Substitutions in a minibinder against a lancelet C-type lectin domain

This site on a C-type lectin domain-containing protein from Branchiostoma floridae posed a mixed chemical problem. Exposed tyrosine and tryptophan rings lay beside acidic side chains and several lysines, so a binder had to cover aromatic surface while accommodating both kinds of charge. All structures and changes in binding described here came from computation, not measurement.

Target sequence: MYHGICYKAFKTGKTFSDAAAACREDGGTLAMPRHAGTNYFLISLYRKSVSYGGHFWFGLHDQREEGSFEWVDGSALGTYNSWGPGEPSNTGGKEDCVCYYVYWNKWHDYPCDKAFSFICQAFPGLP

Starting binder, 88 residues: MMSSLEVARELLERIKERFEVESIRTESDEFMEEILVELRGGRRIVILARKKFIVISVLKPGTDIPINEPREFNSAEEAFREIIRLLQ

Folding the sequences together gives this model.
């Protein structure tokens, strides 16, 4: 838990849409790290829950309109971001979802159909 | 001009020439190639080839935490010099 929000990391690889669905079934959404503190908390949680590097999905994408990143709750990406070098790539059509790359400590856009670990968040007060 | 994959492979060869390498693990797909190099003594270096550049990460001993900020390189020589600096 971080600032009253519960986060849970899932090692099982799922596509972005399947991961989002799994989070909804668990009573929440893909995590939305809107601030640096949340961002670093998610990395710490992932490292404790998954024993090696890799990628994990969180709830940022531009599937609805390319170049316009939005969180899975529909709100626009604000001023905070943690994009890695050369990201977002603007590669048309295939890299519309955002993952965290552990070895960079940074965000990276990637094809939404790749299967990665993911982190869910639950609204305050969820069981 | 060398591709990011060719740059990554040349960098790997420079590392192998300079250091005793315990293991190399490579994972790839159509968008990237990741090479994890473990040196004798336990230090680990990650090379990611993506798009038109490579990025290196030197990991803190015993962890998956990079000690450096990610930077774009398109030269194996420049990336290698940075690795040497970071390992000192």
């Amino acid at each position: 838990m971080y600032h009253g929000i519960c986060y849970k990391a899932f090692k099982t690889g799922k596509t972005f849409s399947d991961a989002a669905a799994a989070c909804r079934e668990d009573g929440g959404t893909l995590a939305m790290p809107r601030h640096a503190g949340t961002n670093y908390f998610l990395i710490s949680l992932y490292r404790k829950s998954v024993s090696y590097g890799g990628h994990f999905w969180f709830g940022l994408h531009d599937q609805r309109e390319e170049g316009s990143f939005e969180w899975v709750d529909g709100s626009a990406l604000g001023t905070y971001n943690s994009w890695g070098p050369g990201e977002p790539s603007n590669t048309g059509g295939k890299e519309d979802c955002v993952c965290y790359y552990v070895y960079w400590n940074k965000w990276h856009d990637y094809p939404c159909d790749k299967a990665f670990s993911f982190i869910c968040q639950a609204f305050p007060g969820l069981p | 001009m060398m591709s990011s994959l060719e740059v990554a492979r040349e960098l790997l060869e420079r590392i192998k020439e300079r250091f005793e390498v315990e293991s190399i693990r490579t994972e790839s797909d159509e968008f990237m190639e990741e090479i994890l190099v473990e040196l004798r003594g336990g230090r680990r270096i990650v090379i990611l080839a993506r798009k038109k550049f490579i990025v290196i990460s030197v990991l803190k001993p015993g962890t998956d935490i990079p000690i450096n900020e990610p930077r774009e390189f398109n030269s194996a020589e420049e990336a290698f010099r940075e690795i040497i600096r970071l390992l000192q």

The binder met the site with a four-stranded sheet and its loops. Each step was built on and compared with the reference, the best design up to that point.

The first step, R50L, reduced predicted binding. On the binder's third strand, Arg50 had formed salt bridges with target Glu87, Glu95 and Asp109, and hydrogen bonds to His108 and the Asp109 backbone. Leucine merely rested against target Trp104, probably leaving the acidic cluster without a countercharge. Arginine stayed.

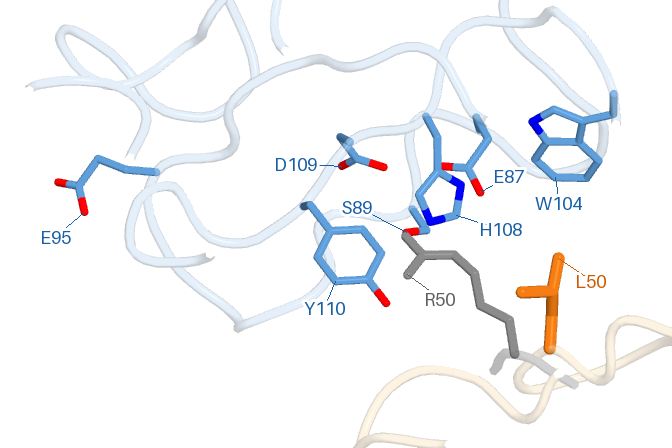
R50L, with the old side chain in gray, the new one in orange and target residues, including Glu87, Glu95, Trp104 and Asp109, in blue. Only one of the repeated predictions is pictured each time, with dashes for its possible hydrogen bonds; some don't hold up in repeat predictions, and the text doesn't count them.

R44Y+V46F+K51Y scored far below the reference. Binder Val46 had lain against target Tyr103, while binder Arg44 and Lys51 only grazed the site. The variant could not be placed reliably on the target. Three new rings may have crowded the interface, but none could be blamed individually.

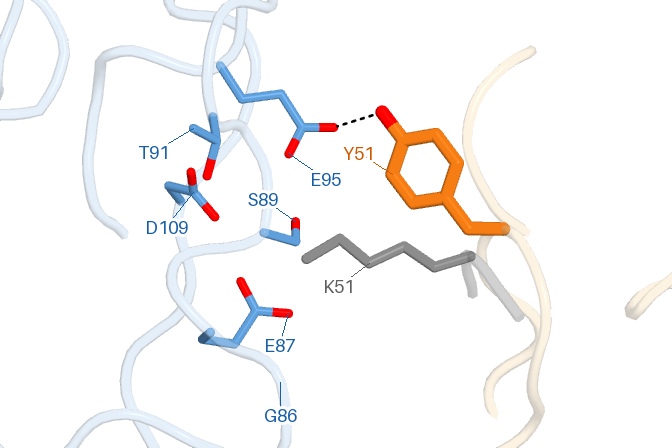
K51Y, shown with target Ser89, Thr91, Glu95 and their neighbors.

K51E left predicted binding essentially unchanged and was not kept. This binder loop lysine had only brushed target Ser89, Thr91 and Glu95, and glutamate made no lasting contact. Tolerance of a charge reversal suggested a peripheral position.

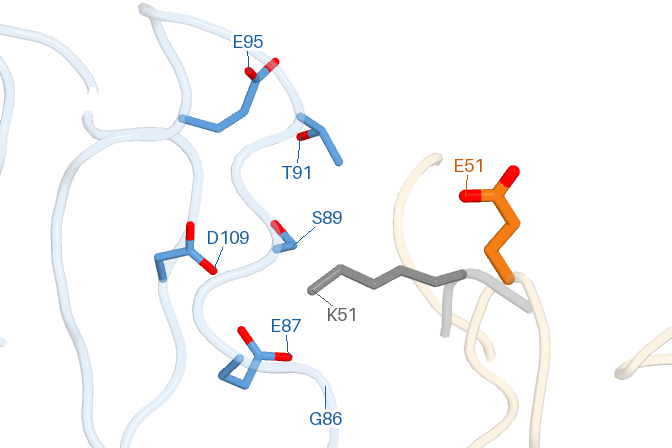
K51E, shown with target residues including Glu87, Ser89, Thr91 and Glu95.

With E34D+K51E+I65L, the modelled interface deteriorated sharply, and no dependable binding arrangement emerged. Glu34, on the binder's second strand, had hydrogen-bonded to target Tyr101 and touched both it and Tyr103. Binder Ile65 had leaned on target Arg47. Since K51E alone was tolerated, suspicion fell on the shorter acid, the reshaped loop side chain at 65, or the combination.

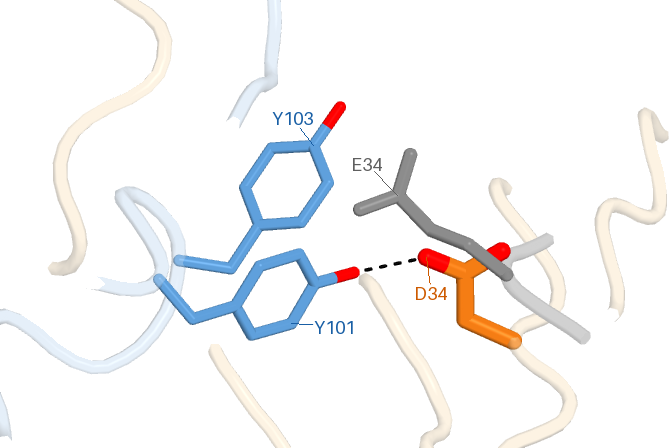
E34D beside target Tyr101 and Tyr103.

L48A+E72Q improved predicted binding and became the reference. On the binder's third strand, Ala48 kept leucine's contact with target Trp104 but released Tyr101, which binder Met32 now reached. Binder Asp29 also settled against target Tyr110. At binder loop position 72, the hydrogen bond moved from the backbone of target Gly86 to that of Pro85. A smaller residue at 48 may have let the sheet sit closer, though the substitutions were not tested separately.

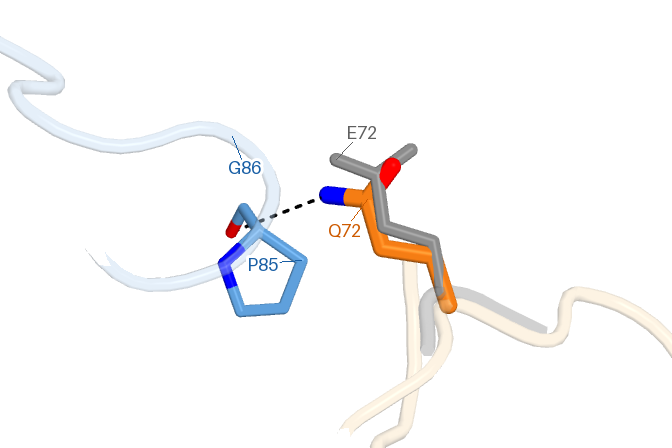
E72Q beside target Pro85 and Gly86.

Predicted binding was greatly reduced by E34D+R50Y. Binder Asp34 still hydrogen-bonded to target Tyr101 but no longer touched Tyr103. Binder Tyr50 hydrogen-bonded to target Glu87 and His108, yet its neutral ring could not replace arginine's salt bridges. Lost charge pairing was a plausible cause, as with R50L, although the shorter acid may have contributed.

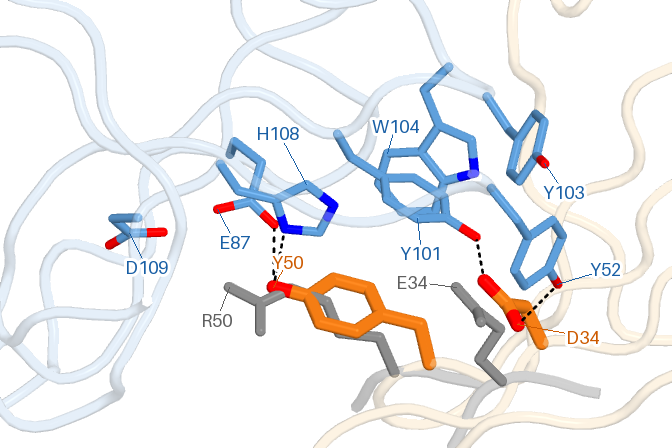
R50Y and E34D, with target residues including Glu87, Tyr101, Tyr103 and His108.

A48L+Q72N scored below the reference. The binder's restored leucine regained target Tyr101 while binder Met32 lost it, consistent with competition for the same ring. Binder Asn72, shorter than glutamine, touched target Pro85 without hydrogen-bonding to its backbone. Either change could have mattered, and neither was kept.

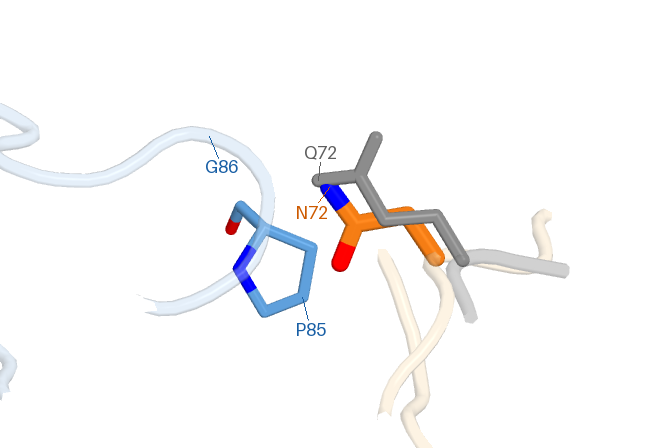
Q72N beside target Pro85 and Gly86.

The modelled interface improved with L36F+K51P+F53H, and all three were carried forward. On the binder's second strand, Phe36 lay against target Tyr103, which leucine had hardly reached. On the fourth, His53 hydrogen-bonded to the target Pro85 backbone and touched Gly86, where the reference's phenylalanine had made no lasting contact. Binder Pro51 gave up a contact with target Ser89 but may have stiffened its loop. Their separate contributions remained unresolved.

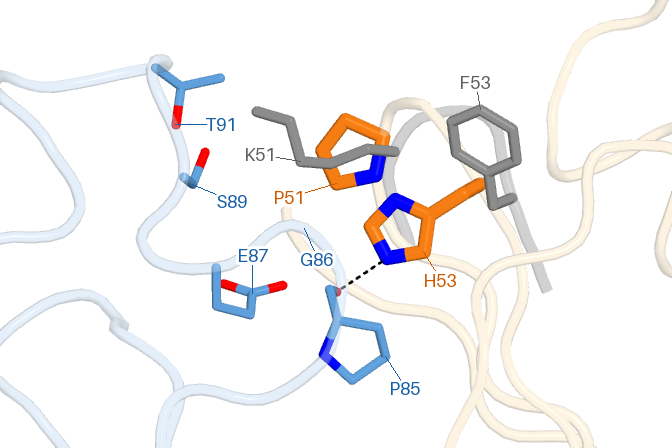
K51P and F53H, with target Pro85, Gly86, Glu87, Ser89 and Thr91.

R71E scored about level with the reference and was set aside. Both side chains at this binder loop position only skimmed target Pro85, so their charge apparently mattered little.

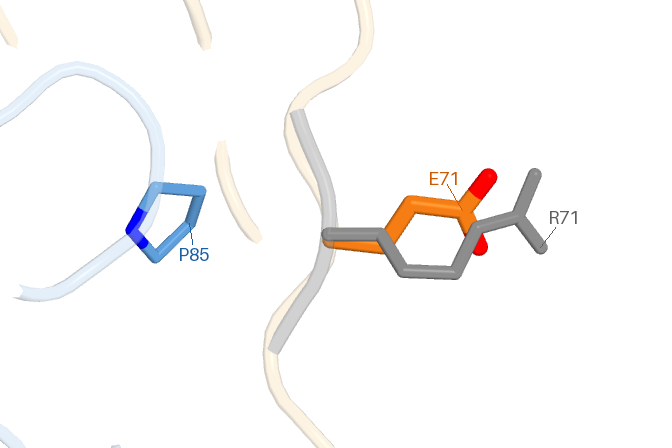
R71E near target Pro85.

E34W greatly reduced predicted binding. It removed the binder carboxylate that hydrogen-bonded to target Tyr101, and the complex could no longer be modelled with confidence. This single substitution showed that position 34 was sensitive, presumably to the indole's bulk, the lost hydrogen bond, or both.

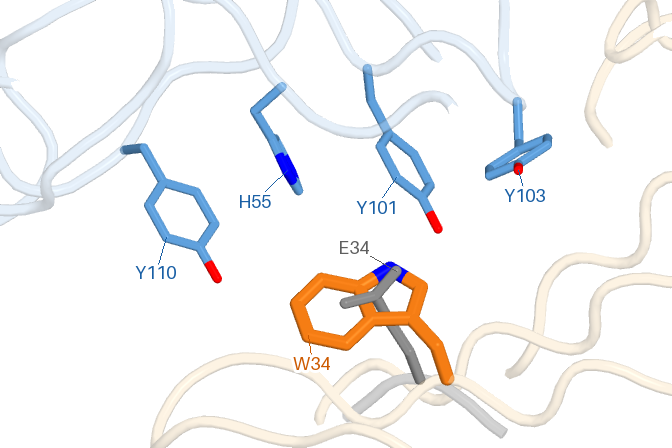
E34W among target His55, Tyr101, Tyr103 and Tyr110.

After F31A, predicted binding was about the same, and the reference stood. In this binder loop, alanine retained contact with target Tyr110 and Pro111 but lost Lys94 and Glu95. The salt bridge from binder Glu30 to target Lys94 also disappeared, suggesting that these outer contacts added little.

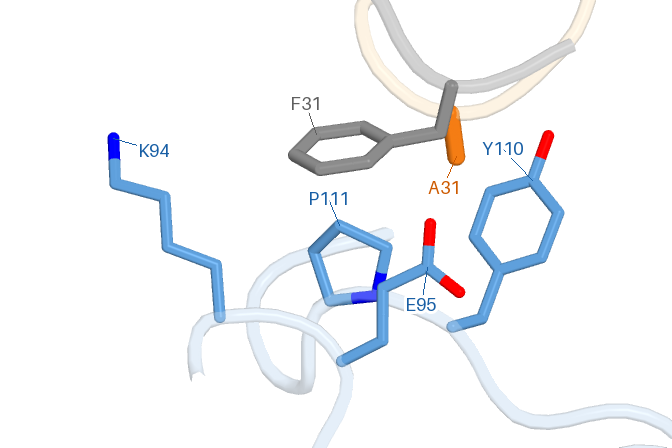
F31A with target Lys94, Glu95, Tyr110 and Pro111.

E34V+F36Y+D64Y made the modelled interface deteriorate severely. Binder Val34 scarcely reached target Tyr101, although binder Tyr36 supplied a new hydrogen bond to it. At binder loop position 64, tyrosine lay against target Ser51, Tyr52 and Tyr103, but the earlier hydrogen bonds to target Arg47 and Gly53 were gone. The result fitted a need for Glu34 without isolating it.

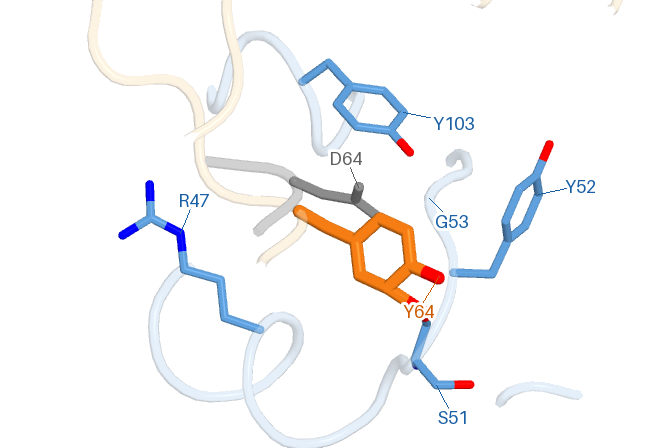
D64Y with target Arg47, Ser51, Tyr52, Gly53 and Tyr103.

M1S scored above the reference and replaced it. Neither residue at the binder's amino terminus made a lasting target contact, and binder Glu30 lost its salt bridge to target Lys94. The contacts did not explain the gain.

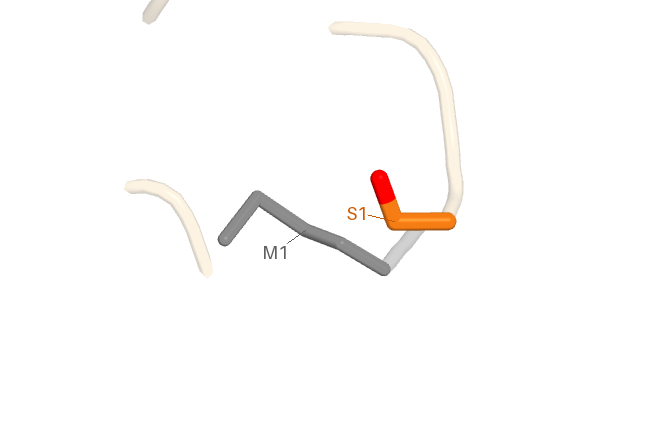
M1S, with no target residue close enough to be drawn.

R71E+N74F made no appreciable difference to predicted binding and was not adopted. Binder position 71 still only skimmed target Pro85, and binder loop position 74 engaged the target with neither side chain. Binder Gln72 gained contact with target Pro85, to no evident benefit.

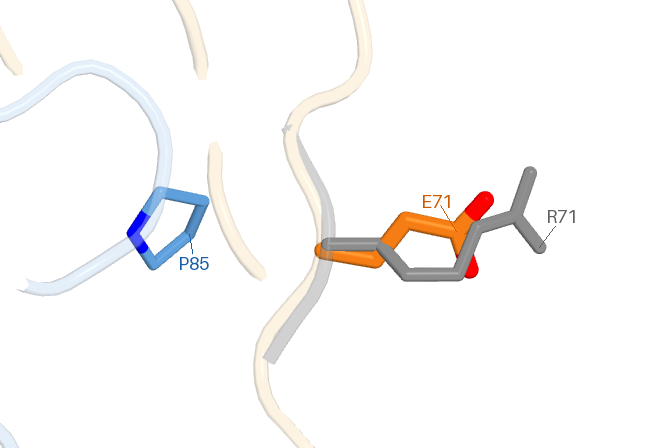
R71E, shown with target Pro85.

Predicted binding was reduced with A48P. Proline kept contact with target Trp104 and added Tyr101, but binder Met32 lost its packing against target His55, as did binder Arg50 against target His108. Proline lacks a backbone NH and fits poorly within strands, so it may have distorted the sheet.

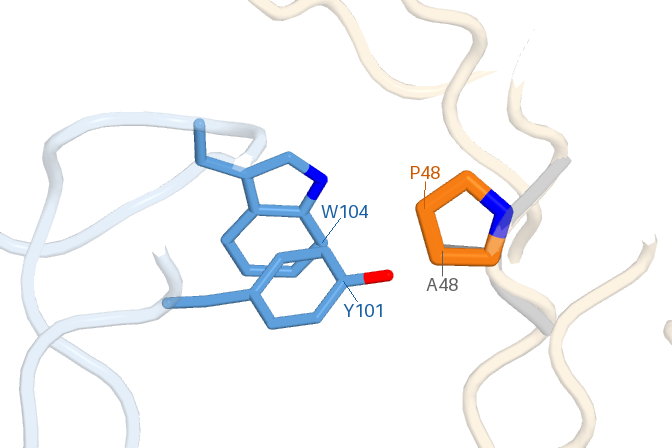
A48P beside target Tyr101 and Trp104.

E30Q+L59H+Q72E scored far below the reference. Binder position 30 went from marginal contact to none that lasted, while binder Glu72 moved against target Pro85 and Gly86. His59, on the binder's fourth strand, still touched target Tyr103, but binder Ser57 and Pro66 lost their packing against that ring. A more polar residue at 59 may have disturbed this cluster, though the cause was not isolated. A salt bridge gained between binder Glu69 and target Lys106 did not compensate.

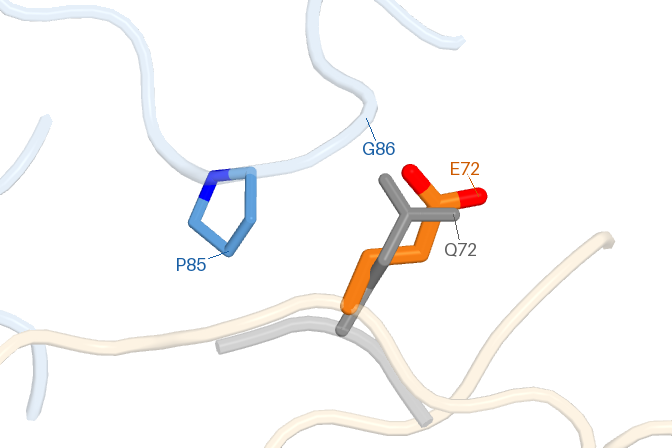
Q72E beside target Pro85 and Gly86.

The best design overall carried M1S+L36F+L48A+K51P+F53H+E72Q. It scored far above the starting binder, and its interface was predicted with confidence.

Final sequence: SMSSLEVARELLERIKERFEVESIRTESDEFMEEIFVELRGGRRIVIAARPKHIVISVLKPGTDIPINEPRQFNSAEEAFREIIRLLQ

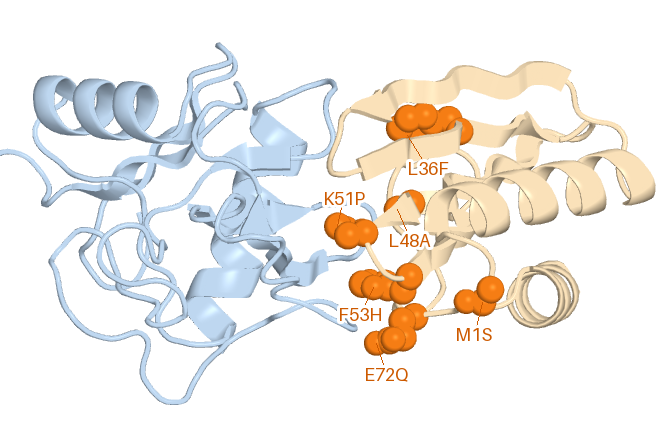
The whole final complex, with the target in pale blue, the binder in pale orange and side chains that differ from the start as orange spheres.

The predictions favored a binder with two polar anchors: arginine at 50, facing target Glu87, Glu95 and Asp109, and glutamate at 34, hydrogen-bonded to target Tyr101. Every variant that replaced either had reduced predicted binding. Around them, the best design covered target Tyr103 with binder Phe36, Val46, Ser57, Leu59 and Pro66, and target Trp104 with binder Ala48, Val55 and Pro70. Binder Met32 spanned target His55, Tyr101 and Tyr110, while binder Asp29 paired with target Lys114.

A small residue at binder position 48, an aromatic ring at 36 and a hydrogen-bond donor at 53 were also favored, though each arrived alongside other substitutions. Binder positions 31, 51, 71 and 74 tolerated some change. The choices to avoid were a neutral residue at 50, a bulky or probably also a shorter one at 34, proline at 48 and, more tentatively, anything that loosened the packing around target Tyr103.